Substitutions in a nanobody designed against an alphaproteobacterial SCP2 domain-containing protein

Target, an SCP2 domain-containing protein from Alphaproteobacteria: MGDAHAHAGAAAFEGRMDISGSGFWDLLVAAAADDADLCGKAAHARACAFAVRIDDAQHLLEFHRGVLARLEGKDLTGIRFSISGPRSEWEKVITGAIPYARAINVFHGRLRVEGDALSVLWMTPALWQLWRVSARLVGGIGHG

Starting nanobody (VHH), numbered sequentially along the chain: EVQLVESGGGLVQAGGSLRLSCVASGIGPLSRPVAWYRQPPGNERDWVATILKSLIAYADSVKGRFTVSRDNAKNTLYLQMNSLEPEDTATYYCWDRYRMIWGQGTLVTVSS

Backbone model:
């Protein structure tokens, strides 16, 4: 079998994004702003900033008044938690190949969540929707 | 039946410019998001840029050199490529995410 391009089934999306790159996170932030369900789940009275770490790359993000944004600069004093792990595990979450909950499971997952536990718990519905948004962008076969 | 057709590819010297077009033919407009990808010889299709409802996002390797624009009346997505380098040599595809279709591709060759 030499023709992966000959099959256009449900897993047929053959594009690649560099999810460690700043451009991908710009894309995801913009797509999140266009997703009303995410905006509703993230509508909080206070801002919640967090870090996404993919191998050696770091992306600082903040939900504020239902809007996801990139944090500019390098001020880490407001970061409430981080989600860290290898690119291979992040690719599975971002494409929708595995649920986020599986990826952060301490027995089976390869993503580690560190920081303020209450912030993590409170942000969980928004984070789950964020990864659904990413899956729709990159062509994963998500459930929504 | 909707098809995507890319055009505008060709041979260009390093430092040069090209403008690619992606036209949707058939029923219905180009959906959102719509993206440009490129496939260098012997490699996977790499993301270049995506136009969303409110913003356009670019891969790090092309920021500042490539610009996406859209003409809704002509149902056409454009990719303006400036300051081309040999590493930009690839077949360029547009991708309609909603319809899950690729265009046929247009070859860009950048010579040193």
């Amino acid at each position: 079998m030499g023709d992966a391009h000959a099959h256009a089934g449900a897993a047929a999306f053959e594009g690649r994004m560099d999810i460690s790159g700043s451009g991908f996170w710009d894309l995801l932030v913009a797509a999140a702003a266009d997703d009303a369900d995410l905006c509703g789940k993230a509508a909080h009275a206070r801002a919640c900033a967090f870090a996404v770490r993919i191998d050696d790359a770091q992306h600082l993000l903040e939900f504020h008044r239902g809007v996801l944004a990139r944090l500019e600069g390098k001020d880490l004093t407001g970061i409430r938690f981080s989600i860290s792990g290898p690119r291979s595990e992040w690719e599975k979450v971002i494409t929708g190949a595995i649920p986020y909950a599986r990826a952060i499971n301490v027995f089976h997952g390869r993503l580690r969540v560190e920081g303020d536990a209450l912030s993590v718990l409170w942000m969980t519905p928004a984070l789950w929707q964020l990864w659904r948004v990413s899956a729709r962008l990159v062509g994963g076969i998500g459930h929504g | 039946e909707v098809q995507l057709v890319e055009s505008g590819g060709g041979l260009v010297q390093a430092g040069g410019s090209l403008r690619l077009s992606c036209v949707a033919s058939g029923i219905g407009p180009l959906s959102r998001p719509v993206a440009w990808y490129r496939q260098p010889p012997g490699n996977e299709r790499d993301w270049v840029a995506t136009i969303l409802k409110s913003l356009i996002a670019y891969a790090d390797s092309v920021k500042g050199r490539f610009t996406v624009s859209r003409d809704n009346a002509k149902n056409t997505l454009y990719l303006q490529m400036n300051s081309l380098e040999p590493e930009d040599t690839a077949t360029y595809y547009c991708w309609d995410r909603y319809r899950m279709i690729w265009g046929q591709g247009t070859l860009v060759t950048v010579s040193s």

All structures and effects on binding described here come from computational prediction, and none has been measured.

(1) The first candidate combines P33→F in CDR1 with Y58→D in CDR2, and predicted affinity increases over the starting nanobody. P33 has no stable partner, whereas F33 rests against target L137, plausibly adding hydrophobic burial. Position 58 only grazes target G23 with either side chain. Elsewhere, binder K53 gains a salt bridge to target D34, and binder L52 loses contact with target L27. Neither substitution can be credited alone, and both are carried forward in the template, the best design so far.

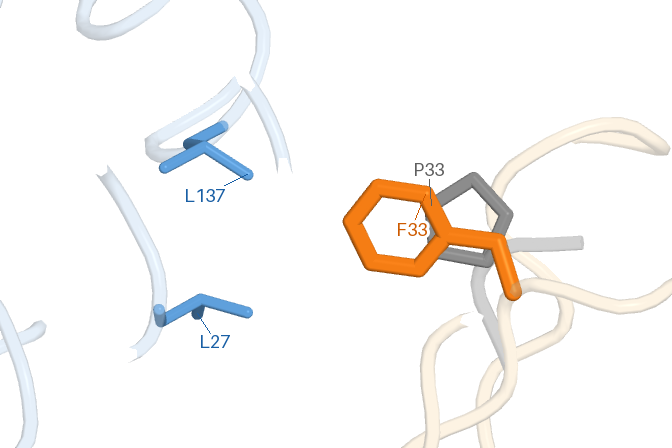
P33→F near target L27 and L137, with the old side chain in gray, the new one in orange and target residues in blue. Throughout, dashed lines are the polar contacts of just the one model drawn; the description keeps to bonds found in a majority of the models.

(2) A57→S in CDR2 together with Y98→F in CDR3 is predicted to impair binding severely. A57 lies against target D26 and L27. Serine keeps the L27 contact and hydrogen-bonds to the backbone of target G23, but no longer meets D26. At position 98, a marginal contact with target D34 disappears. This candidate does not separate the two effects, and the template is unchanged.

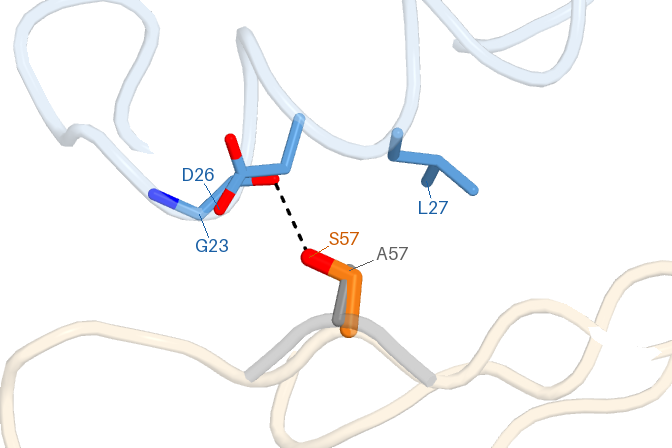
A57→S beside target G23, D26 and L27.

(3) R97→Y in CDR3 is predicted to be advantageous. The arginine hydrogen-bonds to the backbone of target R136. Tyrosine instead lies along target G140 and I141, and its main chain hydrogen-bonds to that of G142. Binder W95 and Y98 also gain contacts, with target G140 and H143 respectively. A flat ring probably suits this glycine-rich C-terminal segment, whose backbone is open to close approach. Y97 enters the template.

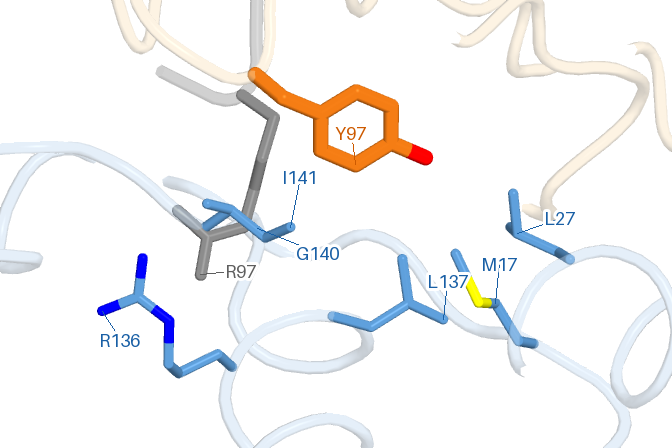
R97→Y among target M17, L27, R136, L137, G140 and I141.

(4) With A57→L, predicted affinity decreases sharply. Leucine touches the same helical target residues as alanine, D26 and L27, but the nanobody shifts. CDR1 gains contacts along that helix, while target R16 loses both its salt bridge to binder E44 and its main-chain hydrogen bond to binder W47. The larger side chain appears to fit only by displacing the framework, and it is not retained.

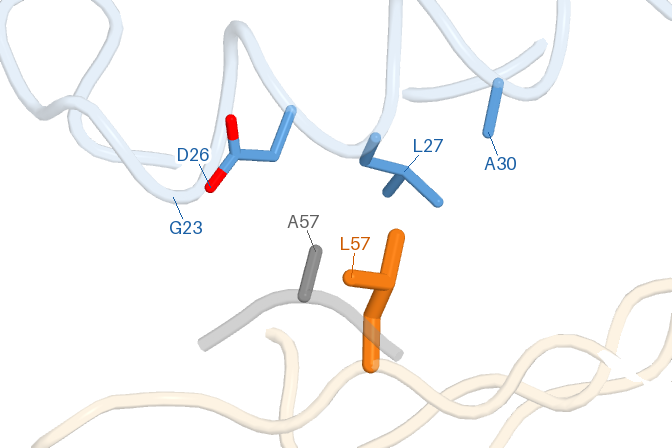
A57→L with target G23, D26, L27 and A30.

(5) A candidate carrying A57→T and Y98→Q is much less likely to bind, by the model. In the template, A57 sits against target D26 and L27, while Y98 hydrogen-bonds to target D34 and contacts I141 and H143. The new complex cannot be modelled reliably, so its contacts are unknown. Crowding by the β-branched threonine and loss of the aromatic ring are both possible causes. Neither substitution is kept.

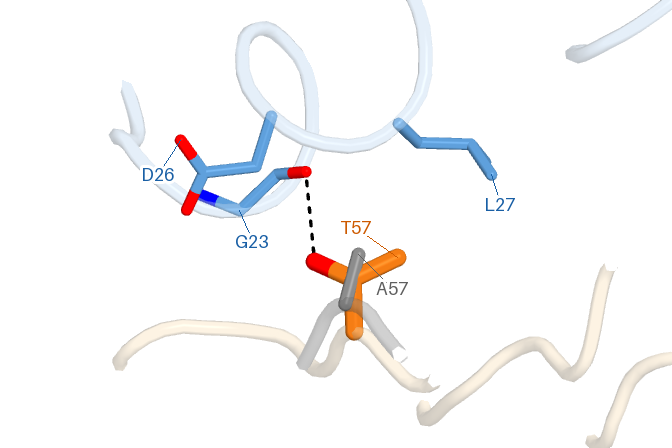
A57→T near target G23, D26 and L27.

(6) A57→S, now on its own, is predicted to destabilize the complex strongly. Serine again hydrogen-bonds to the backbone of target G23, but alanine's contacts with target D26 and L27 are lost. Binder D60 also loses interactions with target G21 and S22, and gains at binder R32, F33 and Y37 do not compensate. Even an added hydroxyl seems to disturb the close fit against the helix, so the template keeps A57.

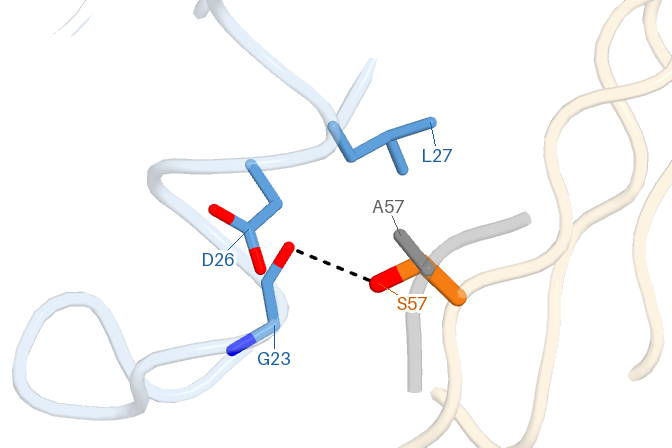
A57→S alongside target G23, D26 and L27.

(7) The CDR2 substitution K53→Y is predicted to be highly damaging. Lysine forms a salt bridge with target D34, which the neutral tyrosine scarcely reaches. Further away, binder W95 loses target G140 and binder W102 gains target G15. Removal of the charge pair is the simplest explanation for the decline, and K53 stays.

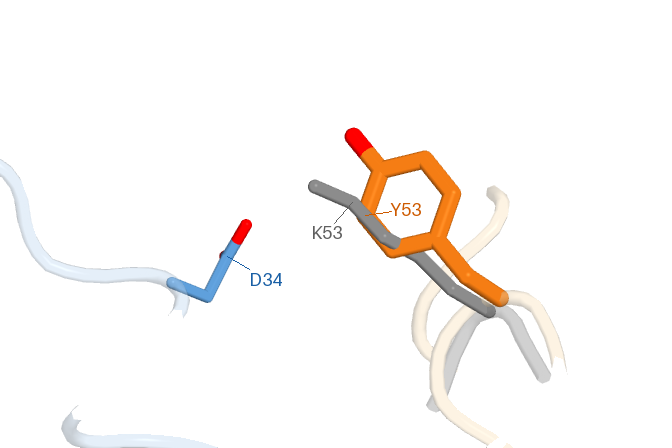
K53→Y next to target D34.

(8) Predicted affinity decreases markedly with T50→F in CDR2. Threonine contacts target L27, while phenylalanine reaches both L27 and A30, but with the nanobody docked in a different arrangement. The ring is probably too large for the space against the helix, so its extra contact comes at the expense of the original fit. The candidate is dropped.

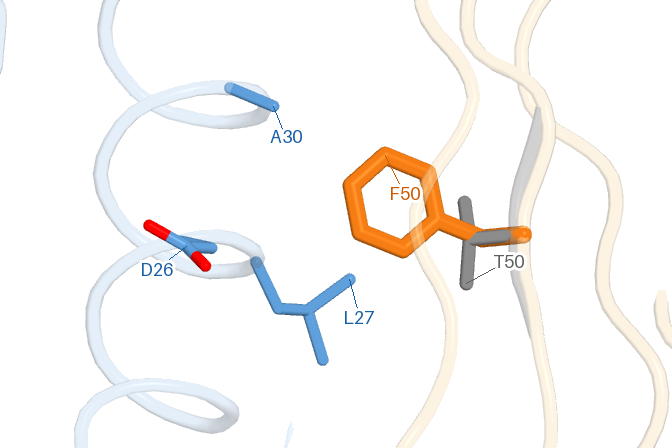
T50→F near target D26, L27 and A30, with the old binder superimposed on the new pose.

(9) Y97→T is predicted to impair binding greatly. Tyrosine's contacts with target G140 and I141 and its main-chain bond to G142 give way to a glancing contact with target R136. Binder W95 and Y98 lose target G140 and H143, and the salt bridge from binder K63 to target D26 also goes. Threonine likely offers too little surface to hold the target's C-terminal segment against CDR3. The template retains Y97.

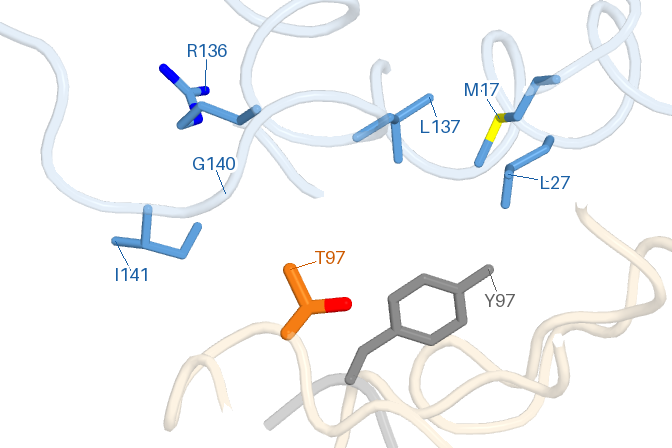
Y97→T among target M17, L27, R136, L137, G140 and I141.

(10) At the same position, Y97→M makes the nanobody far less likely to bind, by the model. Methionine settles against target R136 rather than G140 to G142, and binder W95 and Y98 lose the same contacts as with threonine. A new main-chain hydrogen bond between binder M100 and target A11 does not offset this. Arginine, threonine and methionine all miss the terminal segment, which suggests that the tyrosine ring matters more than length or hydrophobicity alone. The template is unchanged.

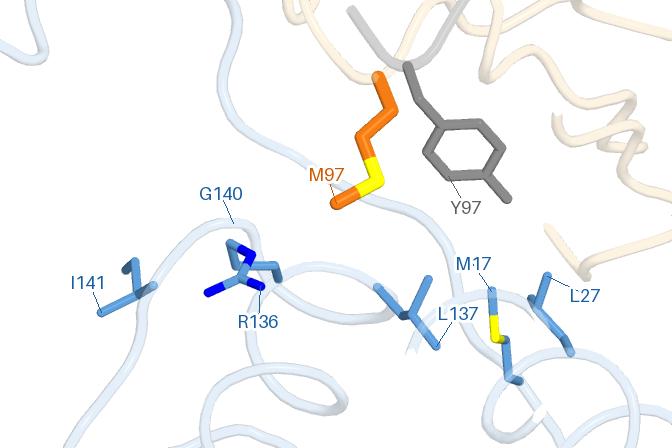
Y97→M with target M17, L27, R136, L137, G140 and I141.

(11) Pairing T50→I with L55→V in CDR2 is predicted to be severely damaging. In the template, T50 touches target L27 and L55 touches target A30, about one helical turn apart. The candidate has no dependable predicted placement, so contacts cannot explain the result or assign it to either substitution. Both are discarded.

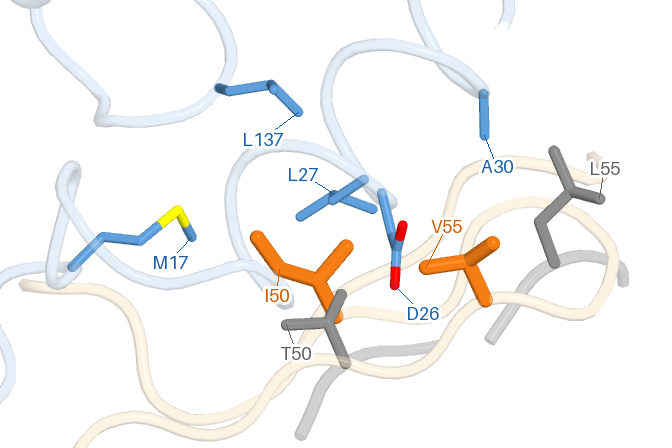
T50→I and L55→V near target M17, D26, L27, A30 and L137.

(12) M100→F in CDR3 is predicted to destabilize the complex substantially. Methionine lies against target I141 and G142, whereas phenylalanine engages target F13. Binder Y97 gains target L137, but both it and W95 lose target G140, and the salt bridge between binder K63 and target D26 is lost. The flexible methionine may help seat the target's C-terminal segment in a way the rigid ring cannot. M100 remains.

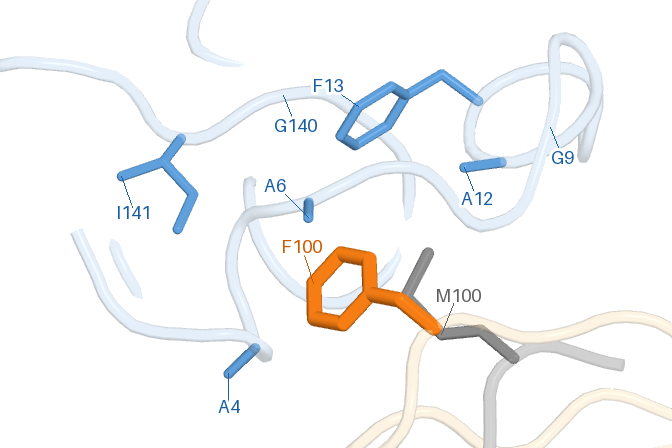
M100→F amid target residues including A12, F13, G140 and I141.

(13) With L55→K in CDR2, predicted affinity increases greatly. Lysine preserves leucine's contact with target A30. Binder K53 adds close packing to its salt bridge with target D34, while binder Y98 loses its hydrogen bond to that residue. These small changes do not explain the size of the gain. A positive charge may complement a target helix bearing D26 and D34, although K55 itself forms no salt bridge in the model. This candidate becomes the template.

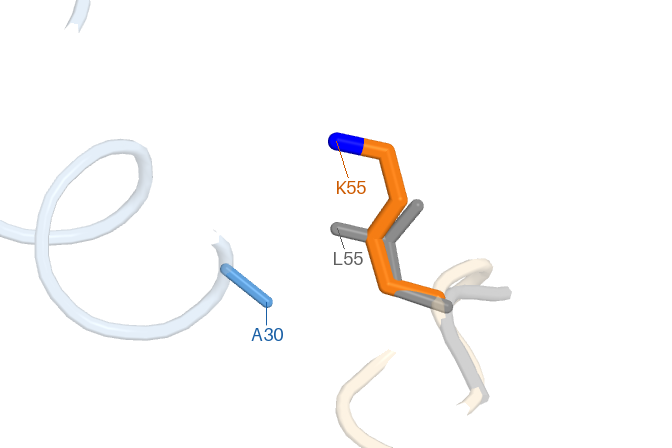
L55→K beside target A30.

(14) The adjacent substitutions A57→R and D58→I are predicted to impair binding severely. The template's A57 fits against target D26 and L27, and D58 only brushes target G23. No reliable complex emerges for comparison. Arginine is probably hard to accommodate where leucine already shifts the nanobody, but its effect cannot be separated from that of isoleucine. Neither is adopted.

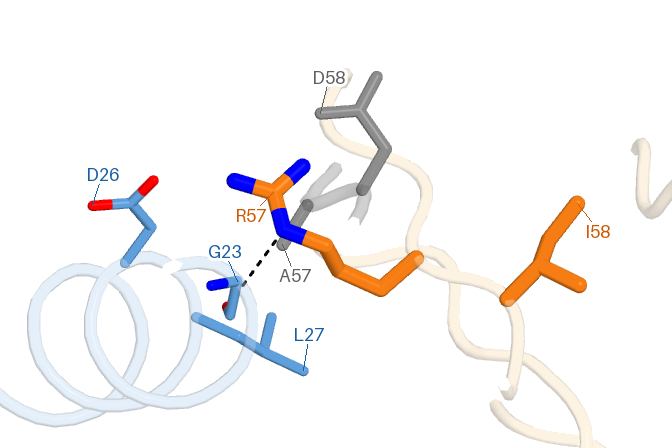
A57→R and D58→I with target G23, D26 and L27.

(15) D58→L alone is predicted to be very damaging. Aspartate makes only a marginal contact with target G23, and the leucine candidate cannot be placed on the target with confidence, so contacts leave the outcome unexplained. The starting nanobody docks with tyrosine here, which suggests that a negative charge is not essential. The template keeps D58.

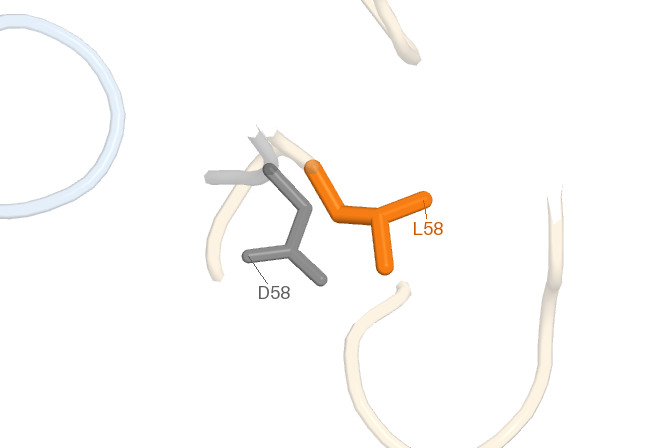
D58→L, with no target residue close enough to be drawn.

(16) Predicted affinity decreases with L52→V in CDR2. Leucine covers target A30 and A31, whereas valine touches A30 and D34. Binder R32 gains a salt bridge to target D34 as binder K53 loses its packing there. In the framework, R45 loses its salt bridge to target E14, and W47 its contact with target F24. The shorter side chain may change how the nanobody sits on the helix, and L52 is retained.

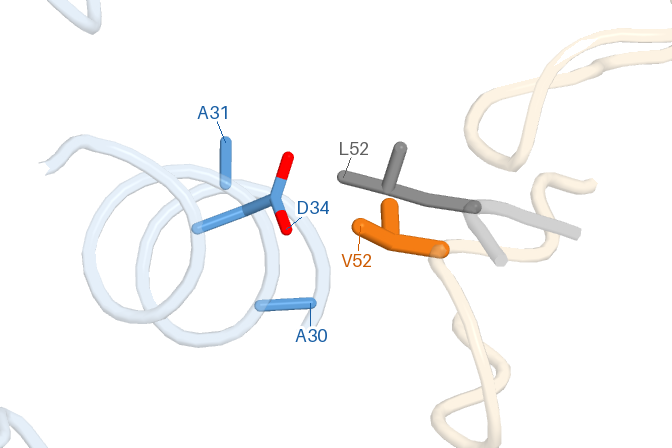
L52→V near target A30, A31 and D34.

The best design overall is candidate 13, which carries P33→F, L55→K, Y58→D and R97→Y. Its interface is modelled with confidence, and its predicted binding is much improved over the start.

Final sequence: EVQLVESGGGLVQAGGSLRLSCVASGIGPLSRFVAWYRQPPGNERDWVATILKSKIADADSVKGRFTVSRDNAKNTLYLQMNSLEPEDTATYYCWDYYRMIWGQGTLVTVSS

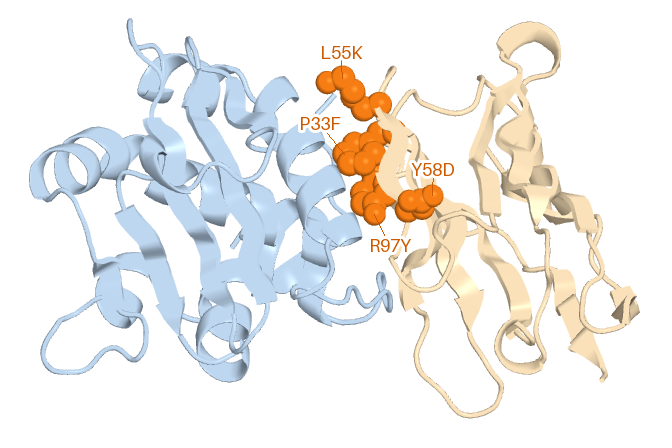
The whole final complex, with the target in pale blue, the binder in pale orange and side chains that differ from the start as orange spheres.

Against the target helix spanning S22 to D34, the predictions favor a closely fitting CDR2: alanine at 57, compact threonine at 50, leucine at 52 over target A30 and A31, and lysines at 53 and 55, the former paired with target D34. At the target's C-terminal segment, they favor tyrosine at binder position 97, flanked by aromatic W95 and Y98, and methionine over phenylalanine at 100. Binder F33, which contacts target L137, and D58 are favored as a pair.

The framework carries much of the remaining modelled interface, although no substitution tests it. Its aromatic Y37 and W102 meet target F13, and W47 lies among target M17, G23, F24 and L27. Acidic E44 and D46 pair with target R16, basic R45 and K63 pair with target E14 and D26, and D60 hydrogen-bonds to the target backbone at S22 and G23.

The predictions disfavor a bulky ring at binder position 50, added size or polarity at 57, loss of the charge at 53, valine at 52, leucine at 58 and loss of the ring at 97. New local contacts seldom help when they displace the framework or loosen the hold of CDR3 on the target's C-terminal segment.